Substitutions in a nanobody against a RusA family endodeoxyribonuclease

The target was a RusA family crossover junction endodeoxyribonuclease from Stenotrophomonas: MRAQLGLALLDEPLRVRMTFTLPKPTSAPKRRVTLPSKLPDLSKLVRSTEDAITDAGLWRDDARVVECTASKRYPGEGAHALDAPGCVIEIERLLP

The starting nanobody, numbered sequentially along its chain, was: DVQLVESGGGLVQPGGSLRLSCAYSGSTYSILRMDWYRQAPGKERELVAGIVRLSPNYADSTNYADSVKGRFTISRDSAKNTVYLQMNSLKPEDTAVYYCNAKALDDYKAANYWGQGTQVTVSS

Folding the sequences together gives this model.
């Protein structure tokens, strides 16, 4: 579903941070922190997530996102990584 | 996977107050927004209030249906994994089943999770 009119909660310039925790391949070292430099592409994850946030009605339009930072991690490895696959989304207003 | 359990409904006189609670569990990090909906007999379910969690240094963003502004307040206690709806100055037209809803990111797509509902009856 596209963004809902009338009850979109955020309608102002936004900064967004996305941290994606992806399944670690069995071929990766189990005892060493590694970086997910394989599919899926980070930019595709970001685009899909912005669409989902819009469909959920958090913001009026994803055009409100002025700054976006995104990272991929394996579970339990690195800053903001979850213990299982998932995504942490942090949204901030860019106030004057 | 998110599970939601509402509580706090009941019978109250006009002008009275109730506080509804929605305890959430499961993949709580995936929750994008939480909302209260209500459905009166013979009517469609309607959005009453919503809350978006912002980053820790920022206040949550809230919004309300016009019919409840100034009377209802949505709030969140992240330590208890609970969202509240404080309902003041209740009117007979507020009588409905109230549902907690979470919109969450599931496999990079939006998903809806619903509670079982709690009955609020405003009657003399």

All structures and effects described here were computed from predictions of the binding interface, and none was measured.

The first mutant paired G50Y with Y58R in CDR2 and was expected to be a weaker binder than the starting design. Tyr50 reached the target's Leu7, and Arg58 added a salt bridge to the target's Glu92, against which Tyr58 had only packed. However, the nanobody shifted, losing packing elsewhere on the target's Leu9 and Leu10, which may have outweighed those gains. The starting design remained the parent sequence, the best so far and the basis for further substitutions.

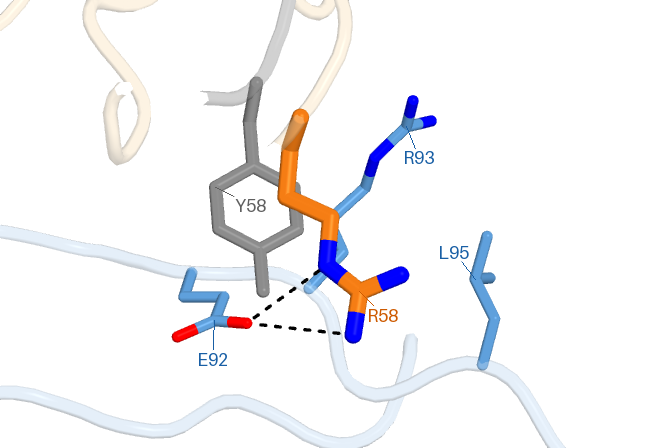
Y58R near the target's Glu92, Arg93 and Leu95, with the old side chain gray, the new one orange and target residues blue. Each close-up shows one of several predicted models, with close polar atoms joined by dashes; the text counts only contacts that most of the models share.

G50R with V52I, also in CDR2, was predicted to give a much weaker binder. Gly50 had grazed the target's Leu9, while Val52 rested on the target's Leu9 and Leu58. The mutant could not be placed reliably, so crowding of these loop residues by the larger side chains was only a possible explanation.

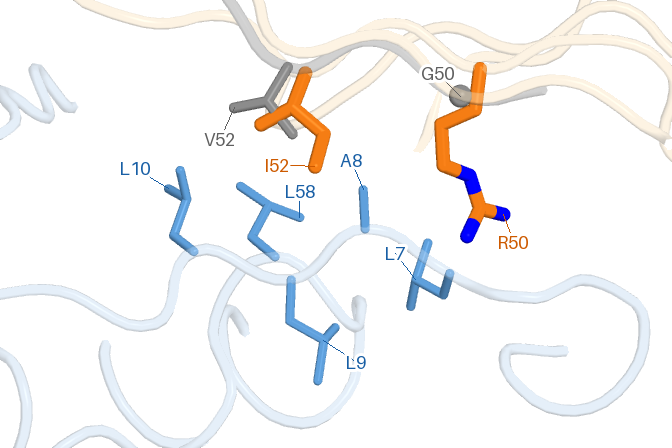
V52I and G50R beside the target's Leu7, Ala8, Leu9, Leu10 and Leu58.

Combining R33V in CDR1 with L54Y in CDR2 produced what was expected to be a far weaker binder. Arg33 had lain against the target's Leu9 and Leu58 and hydrogen-bonded to its Gly57 backbone, while Leu54 covered the target's Leu10 and Ile91. No dependable arrangement emerged for the mutant. Valine lacks both the reach and the donor groups of arginine, though the tyrosine may have contributed too.

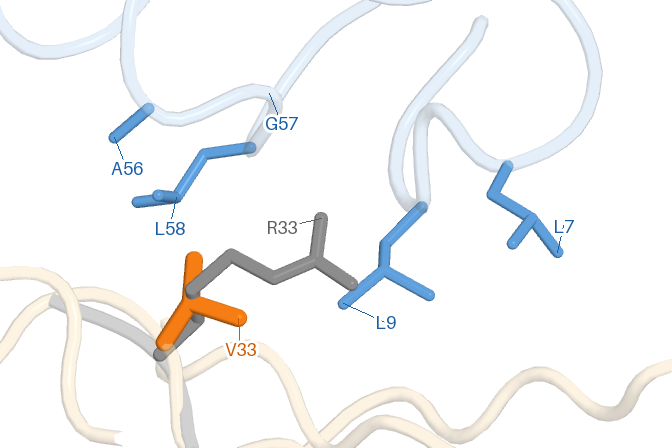
R33V overlaid on the parent sequence's pose, near the target's Leu9, Gly57 and Leu58.

In CDR3, Y108V and A110W together made a weaker predicted binder. Tyr108 had packed against the target's Phe20 and Leu45, whereas valine met Pro40 and Leu45. Trp110 kept alanine's contact with the target's Ala52, reached its Thr49 and Ile89, and hydrogen-bonded to that threonine. The nanobody moved, however, and its Arg33 left the target's Leu9, Gly57 and Leu58 for Ala56, apparently a poor exchange.

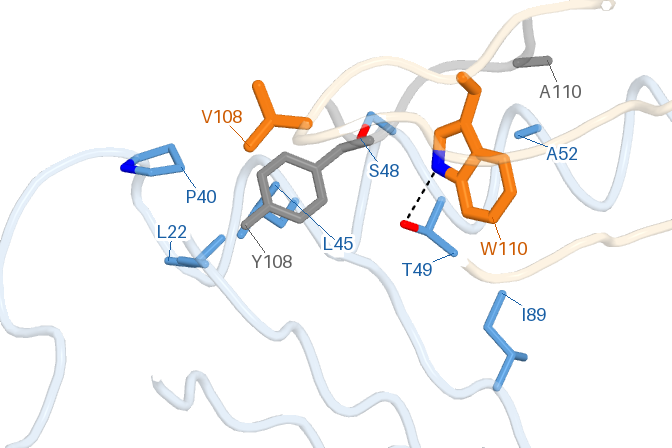
Y108V and A110W, with the old binder laid onto the new pose, near the target's Pro40, Leu45, Thr49, Ala52 and Ile89.

A much weaker binder was expected from R33Y with Y58I. These replaced the arginine bonded to the backbone of the target's Gly57 and the ring lying against its Glu92. The modelled complex was too uncertain to show what either new side chain did.

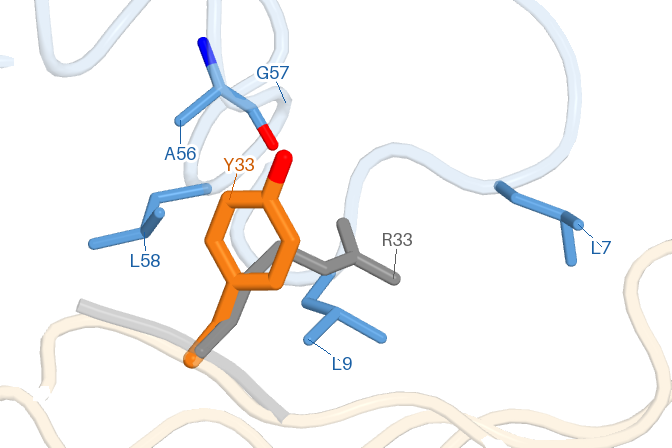
R33Y superimposed on the parent sequence's pose, beside the target's Leu9, Gly57 and Leu58.

The mutant carrying L32Y in CDR1 and L105F in CDR3 was predicted to be a far weaker binder. Leu32 had sat against the target's Ile53 and Leu58, and Leu105 against its Ile89. Rigid aromatic rings may have fitted this aliphatic surface poorly, but there was no trustworthy pose to confirm it.

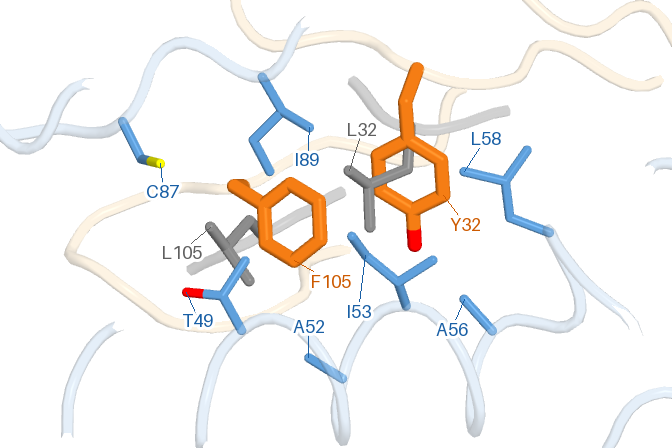
L105F and L32Y among the target's Thr49, Ile53, Leu58, Cys87 and Ile89.

Y29T and L32V shortened two CDR1 side chains, and the result was expected to be a much weaker binder. Tyr29 had leaned on the target's Leu82, and Leu32 on its Ile53 and Leu58. The shorter, beta-branched replacements might not have reached these partners, although the mutant's position remained unresolved.

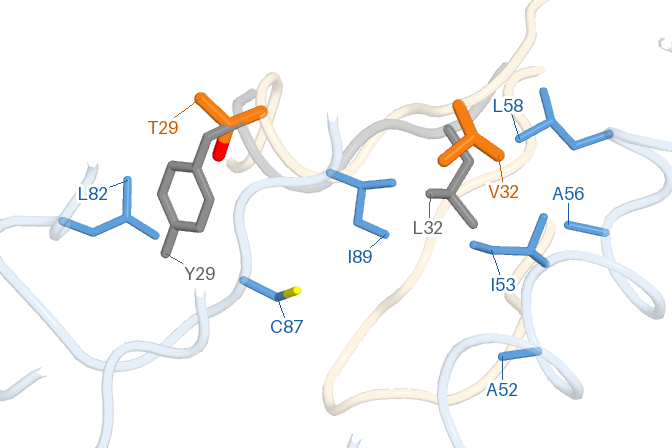
L32V and Y29T with the target's Ile53, Leu58, Leu82 and Ile89.

With I51L in CDR2 and A110L in CDR3, the nanobody was expected to be a stronger binder. Where Ala110 had touched the target's Ala52, leucine lay against Asp55 and Ala56 further along the helix. Position 51 only skimmed the target before and after. Elsewhere, the binder's Leu32, Leu47 and Val52 gained the target's Ile89, Gln4 and Ala8, respectively, while contacts with its Leu9 fell away. Better coverage of the helix and a resettled CDR2 were both plausible causes. Both substitutions entered the parent sequence.

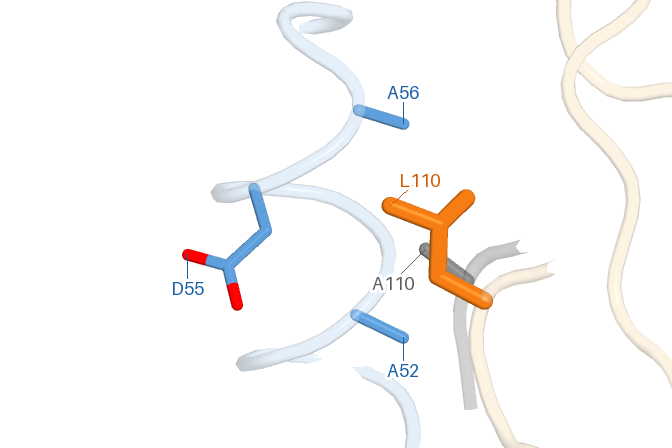
A110L beside the target's Ala52, Asp55 and Ala56.

Y29F in CDR1 and S55R in CDR2 gave a weaker predicted binder than this new parent sequence. Phe29 retained the contact with the target's Leu82. Arg55 preserved the main-chain hydrogen bond to the target's Ile91, packed along its Glu90 and Glu92, and formed a salt bridge with the latter. These seemingly favorable contacts did not explain the outcome.

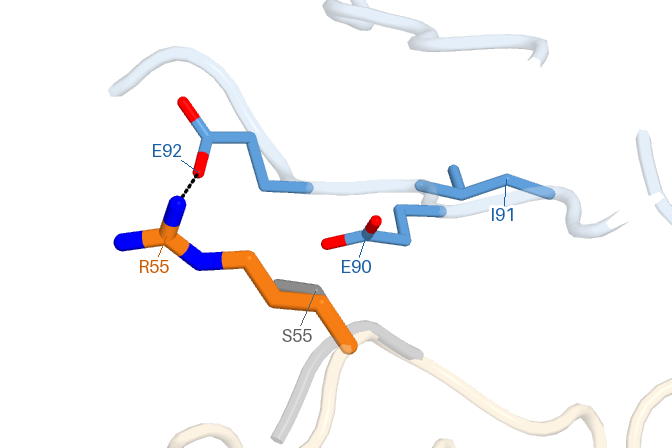
S55R alongside the target's Glu90, Ile91 and Glu92.

Placing phenylalanine in CDR2 and CDR3, through L54F and Y108F, was expected to yield a weaker binder. Leu54 had contacted the target's Leu10, Ile91 and Arg93, and Phe54 gave up Ile91. Phe108 kept tyrosine's partners on the target, Phe20 and Leu45, adding Leu22 and a backbone hydrogen bond to Ser48. The binder's Arg33 also lost its bond to the target's Leu7 backbone, so the cost may have arisen outside CDR3.

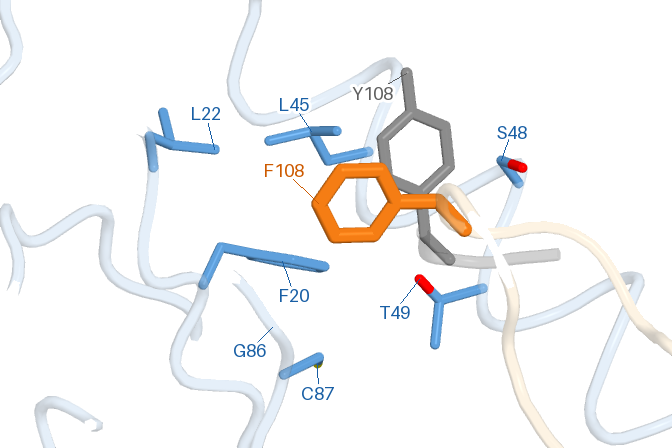
Y108F near the target's Phe20, Leu22, Leu45 and Ser48.

L32I in CDR1 and Y58F in CDR2 were predicted to make a much weaker binder. Ile32 still met the target's Ile53 and Leu58 but no longer its Ile89, while Phe58 stayed on the target's Glu92. The binder's Leu54 also left the target's Leu10, and its Ser61 lost a hydrogen bond to the target's Ala8 backbone. Even conservative substitutions seemed able to loosen the wider interface.

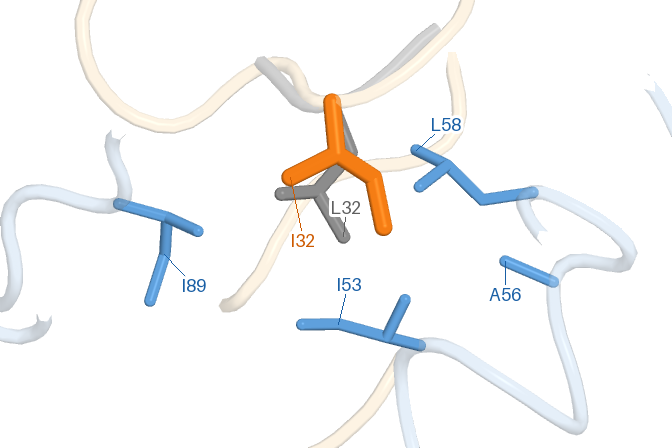
L32I among the target's Ile53, Ala56, Leu58 and Ile89.

For the CDR2 neighbors L54F and S55Y, the expectation was a weaker binder. Tyr55 kept the backbone pairing with the target's Ile91 and added packing on Glu90, but Phe54 held only the target's Leu10, losing Ile91 and Arg93. The binder's Leu32, Arg33 and Val52 lost contacts as well. Both Phe54 mutants had now surrendered packing on Ile91, suggesting that leucine's shape suited this strand better.

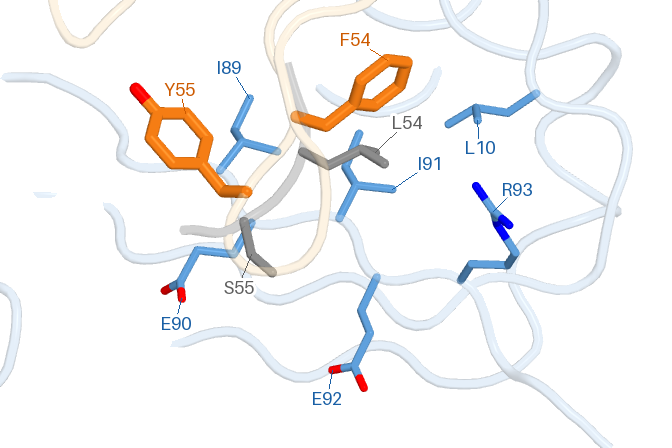
L54F and S55Y by the target's Leu10, Glu90, Ile91 and Arg93.

L32N together with V52I was expected to be a far weaker binder. Leu32 had nestled among the target's Ile53, Leu58 and Ile89, and Val52 against its Ala8, Leu10 and Leu58. The mutant found no convincing placement. A polar amide would probably be costly to bury in the first patch, but its effect could not be separated from that of Ile52.

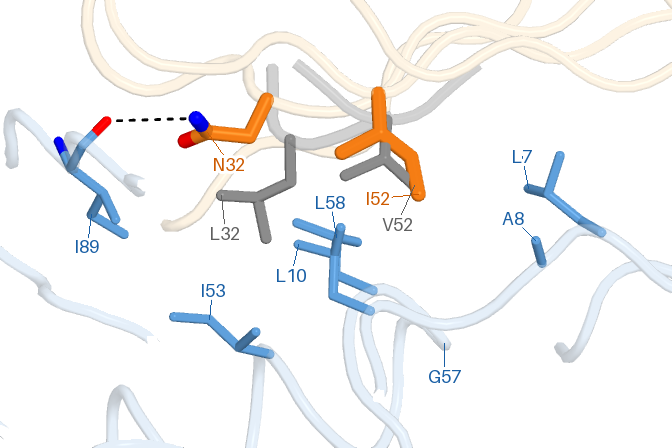
V52I and L32N near the target's Ala8, Leu10, Ile53, Leu58 and Ile89.

Pairing L32V with Y58R led to a much weaker binder in the prediction. Without a reliable complex, it was unclear whether valine kept any of leucine's hydrophobic partners or arginine stayed at the target's Glu92. Every mutant altering the binder's Leu32 had fared very poorly, though each carried another substitution.

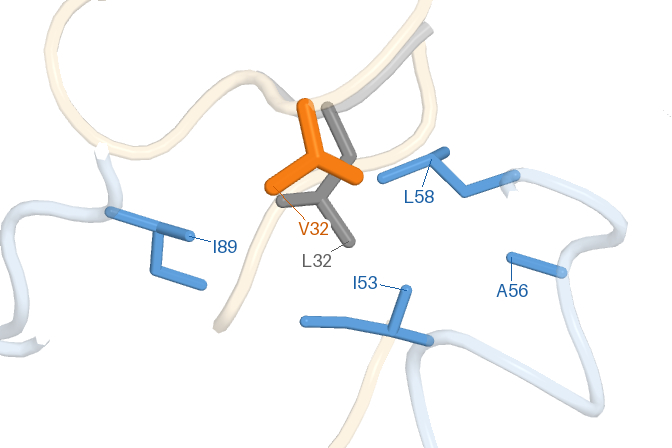
L32V with the target's Ile53, Ala56, Leu58 and Ile89.

D107L and K109G removed two charges from CDR3, and this mutant was expected to be a stronger binder. Asp107 had made no lasting contact, whereas Leu107 settled onto the target's Phe20, Leu22, Pro85 and Gly86. Lys109 had merely brushed the target's Ala52, and glycine had no consistent partner. The binder's Tyr58 gained packing and a hydrogen bond at the target's Arg93, while contacts with the target's Gln4, Leu45 and Asp55 lapsed. Covering a nonpolar patch was the likeliest benefit, though glycine may have helped the loop bend. Both substitutions were carried into the parent sequence.

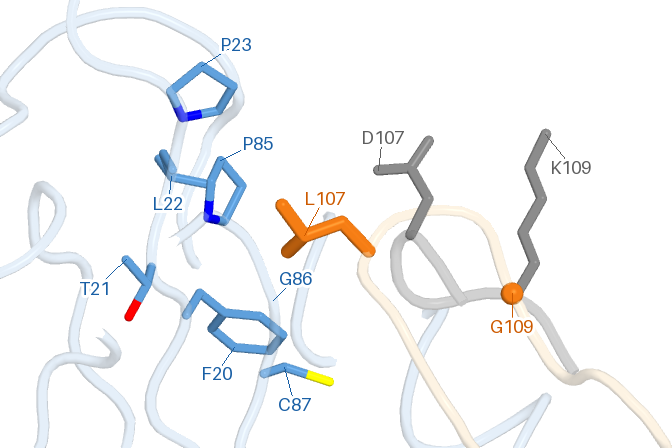
D107L and K109G with the target's Phe20, Leu22, Pro85 and Gly86.

Against the updated parent sequence, V52I with P56I in CDR2 was predicted to be a much weaker binder. Ile52 kept the target's Leu10 and Leu58 but lost its Ala8, and position 56 had no stable partner either way. Hydrogen bonds from the binder's Arg33 and Ser61 to the backbone of the target's Leu7 and Ala8 disappeared. Added bulk or the loss of proline's rigidity may have disturbed the fit against this loop.

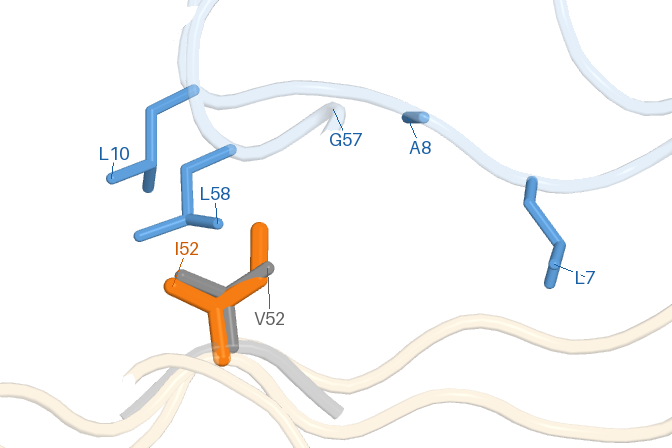
V52I beside the target's Leu7, Ala8, Leu10 and Leu58.

The reversion L51I, combined with P56I, was expected to give a weaker binder. Neither position had been in steady contact, but Ile51 now grazed the target's Leu9 and Ile56 reached its Glu90. The binder's Arg33 returned to the target's Leu9, while Val52 lost the target's Ala8 and Leu10, and Leu54 also lost Leu10. This hinted that position 51 indirectly influenced how the loop was held.

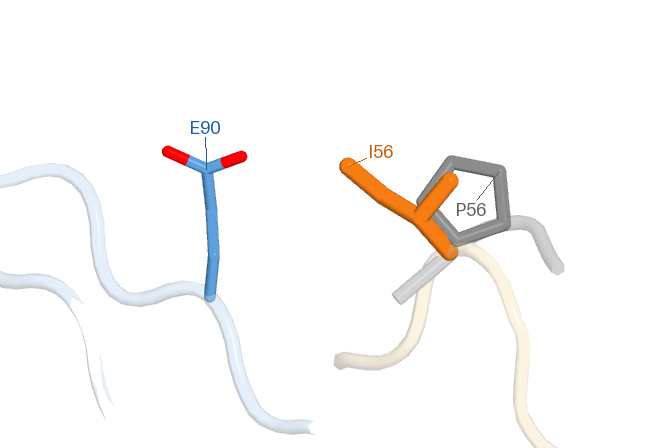
P56I next to the target's Glu90.

A far weaker binder was predicted when P56I was joined by N112D in CDR3. Neither site engaged the target consistently, before or after. The binder's Arg33 and Ser61 again lost their bonds to the target's Leu7 and Ala8, although its Asn63 gained one to Leu7. An effect on loop shape was possible, but direct contacts did not account for so large a decline.

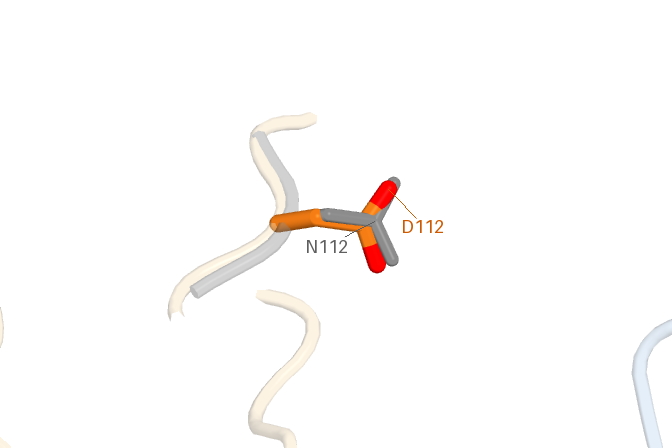
N112D, with no target residue near enough to be drawn.

V52A in CDR2 and L105F in CDR3 were expected to produce a much weaker binder. Ala52 of the binder touched only the target's Leu9, abandoning valine's partners Ala8, Leu10 and Leu58. Phe105 kept the target's Thr49, Cys87 and Ile89 and added its Ala52. Meanwhile, the binder's Arg33 came off the target's Leu58, and Tyr58 off its Arg93. The larger ring apparently could not offset these losses.

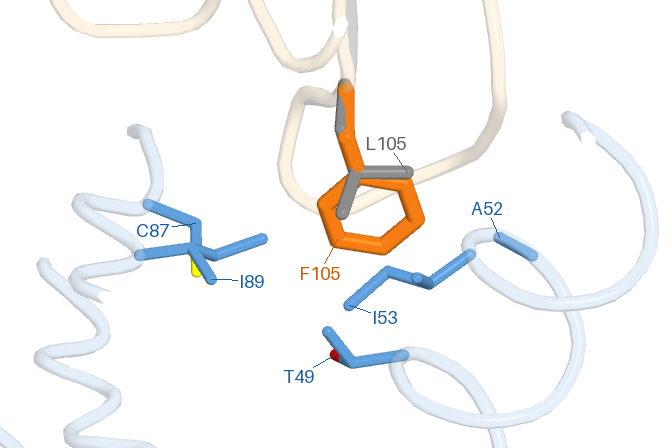
L105F among the target's Thr49, Ala52, Cys87 and Ile89.

The best design overall carried I51L, D107L, K109G and A110L. It was expected to be a much stronger binder than the starting nanobody, with moderate confidence in its modelled interface.

Its sequence was: DVQLVESGGGLVQPGGSLRLSCAYSGSTYSILRMDWYRQAPGKERELVAGLVRLSPNYADSTNYADSVKGRFTISRDSAKNTVYLQMNSLKPEDTAVYYCNAKALDLYGLANYWGQGTQVTVSS

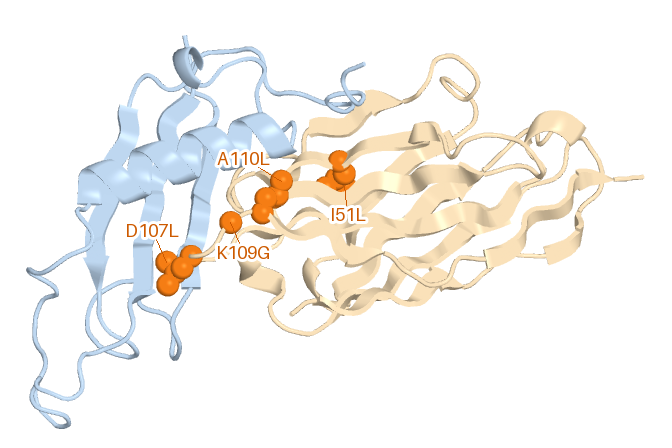
The whole final complex, with the target pale blue, the binder pale orange and side chains that differ from the start as orange spheres.

The predictions favored medium-sized aliphatic side chains on this target's nonpolar patches. In CDR3, that meant Leu107 on the target's Phe20, Leu22, Pro85 and Gly86, Leu105 on its Thr49, Cys87 and Ile89, and Leu110 on its Ala56. In the other loops, it meant Leu32 on the target's Leu58 and Ile89, Val52 on its Ala8, Leu10 and Leu58, and Leu54 on its Leu10, Ile91 and Arg93. Around these, the favored design kept Tyr29 against the target's Leu82 and hydrogen-bonded to the target's backbone, through Arg33 to Leu7 and Gly57, Ser55 to Ile91, Tyr58 to Arg93 and Ser61 to Ala8.

The predictions disfavored mutants that replaced the binder's Leu32, Arg33, Val52, Pro56, Tyr58 or Tyr108, enlarged Gly50, or put aromatic rings at positions 54 or 105. New salt bridges to the target's Glu92 came with no overall gain. Because substitutions were always made in pairs, these preferences remained inferences about individual positions. The pattern most favored was to add leucine where CDR3 had made little contact, while preserving the hold of CDR1 and CDR2 on the target.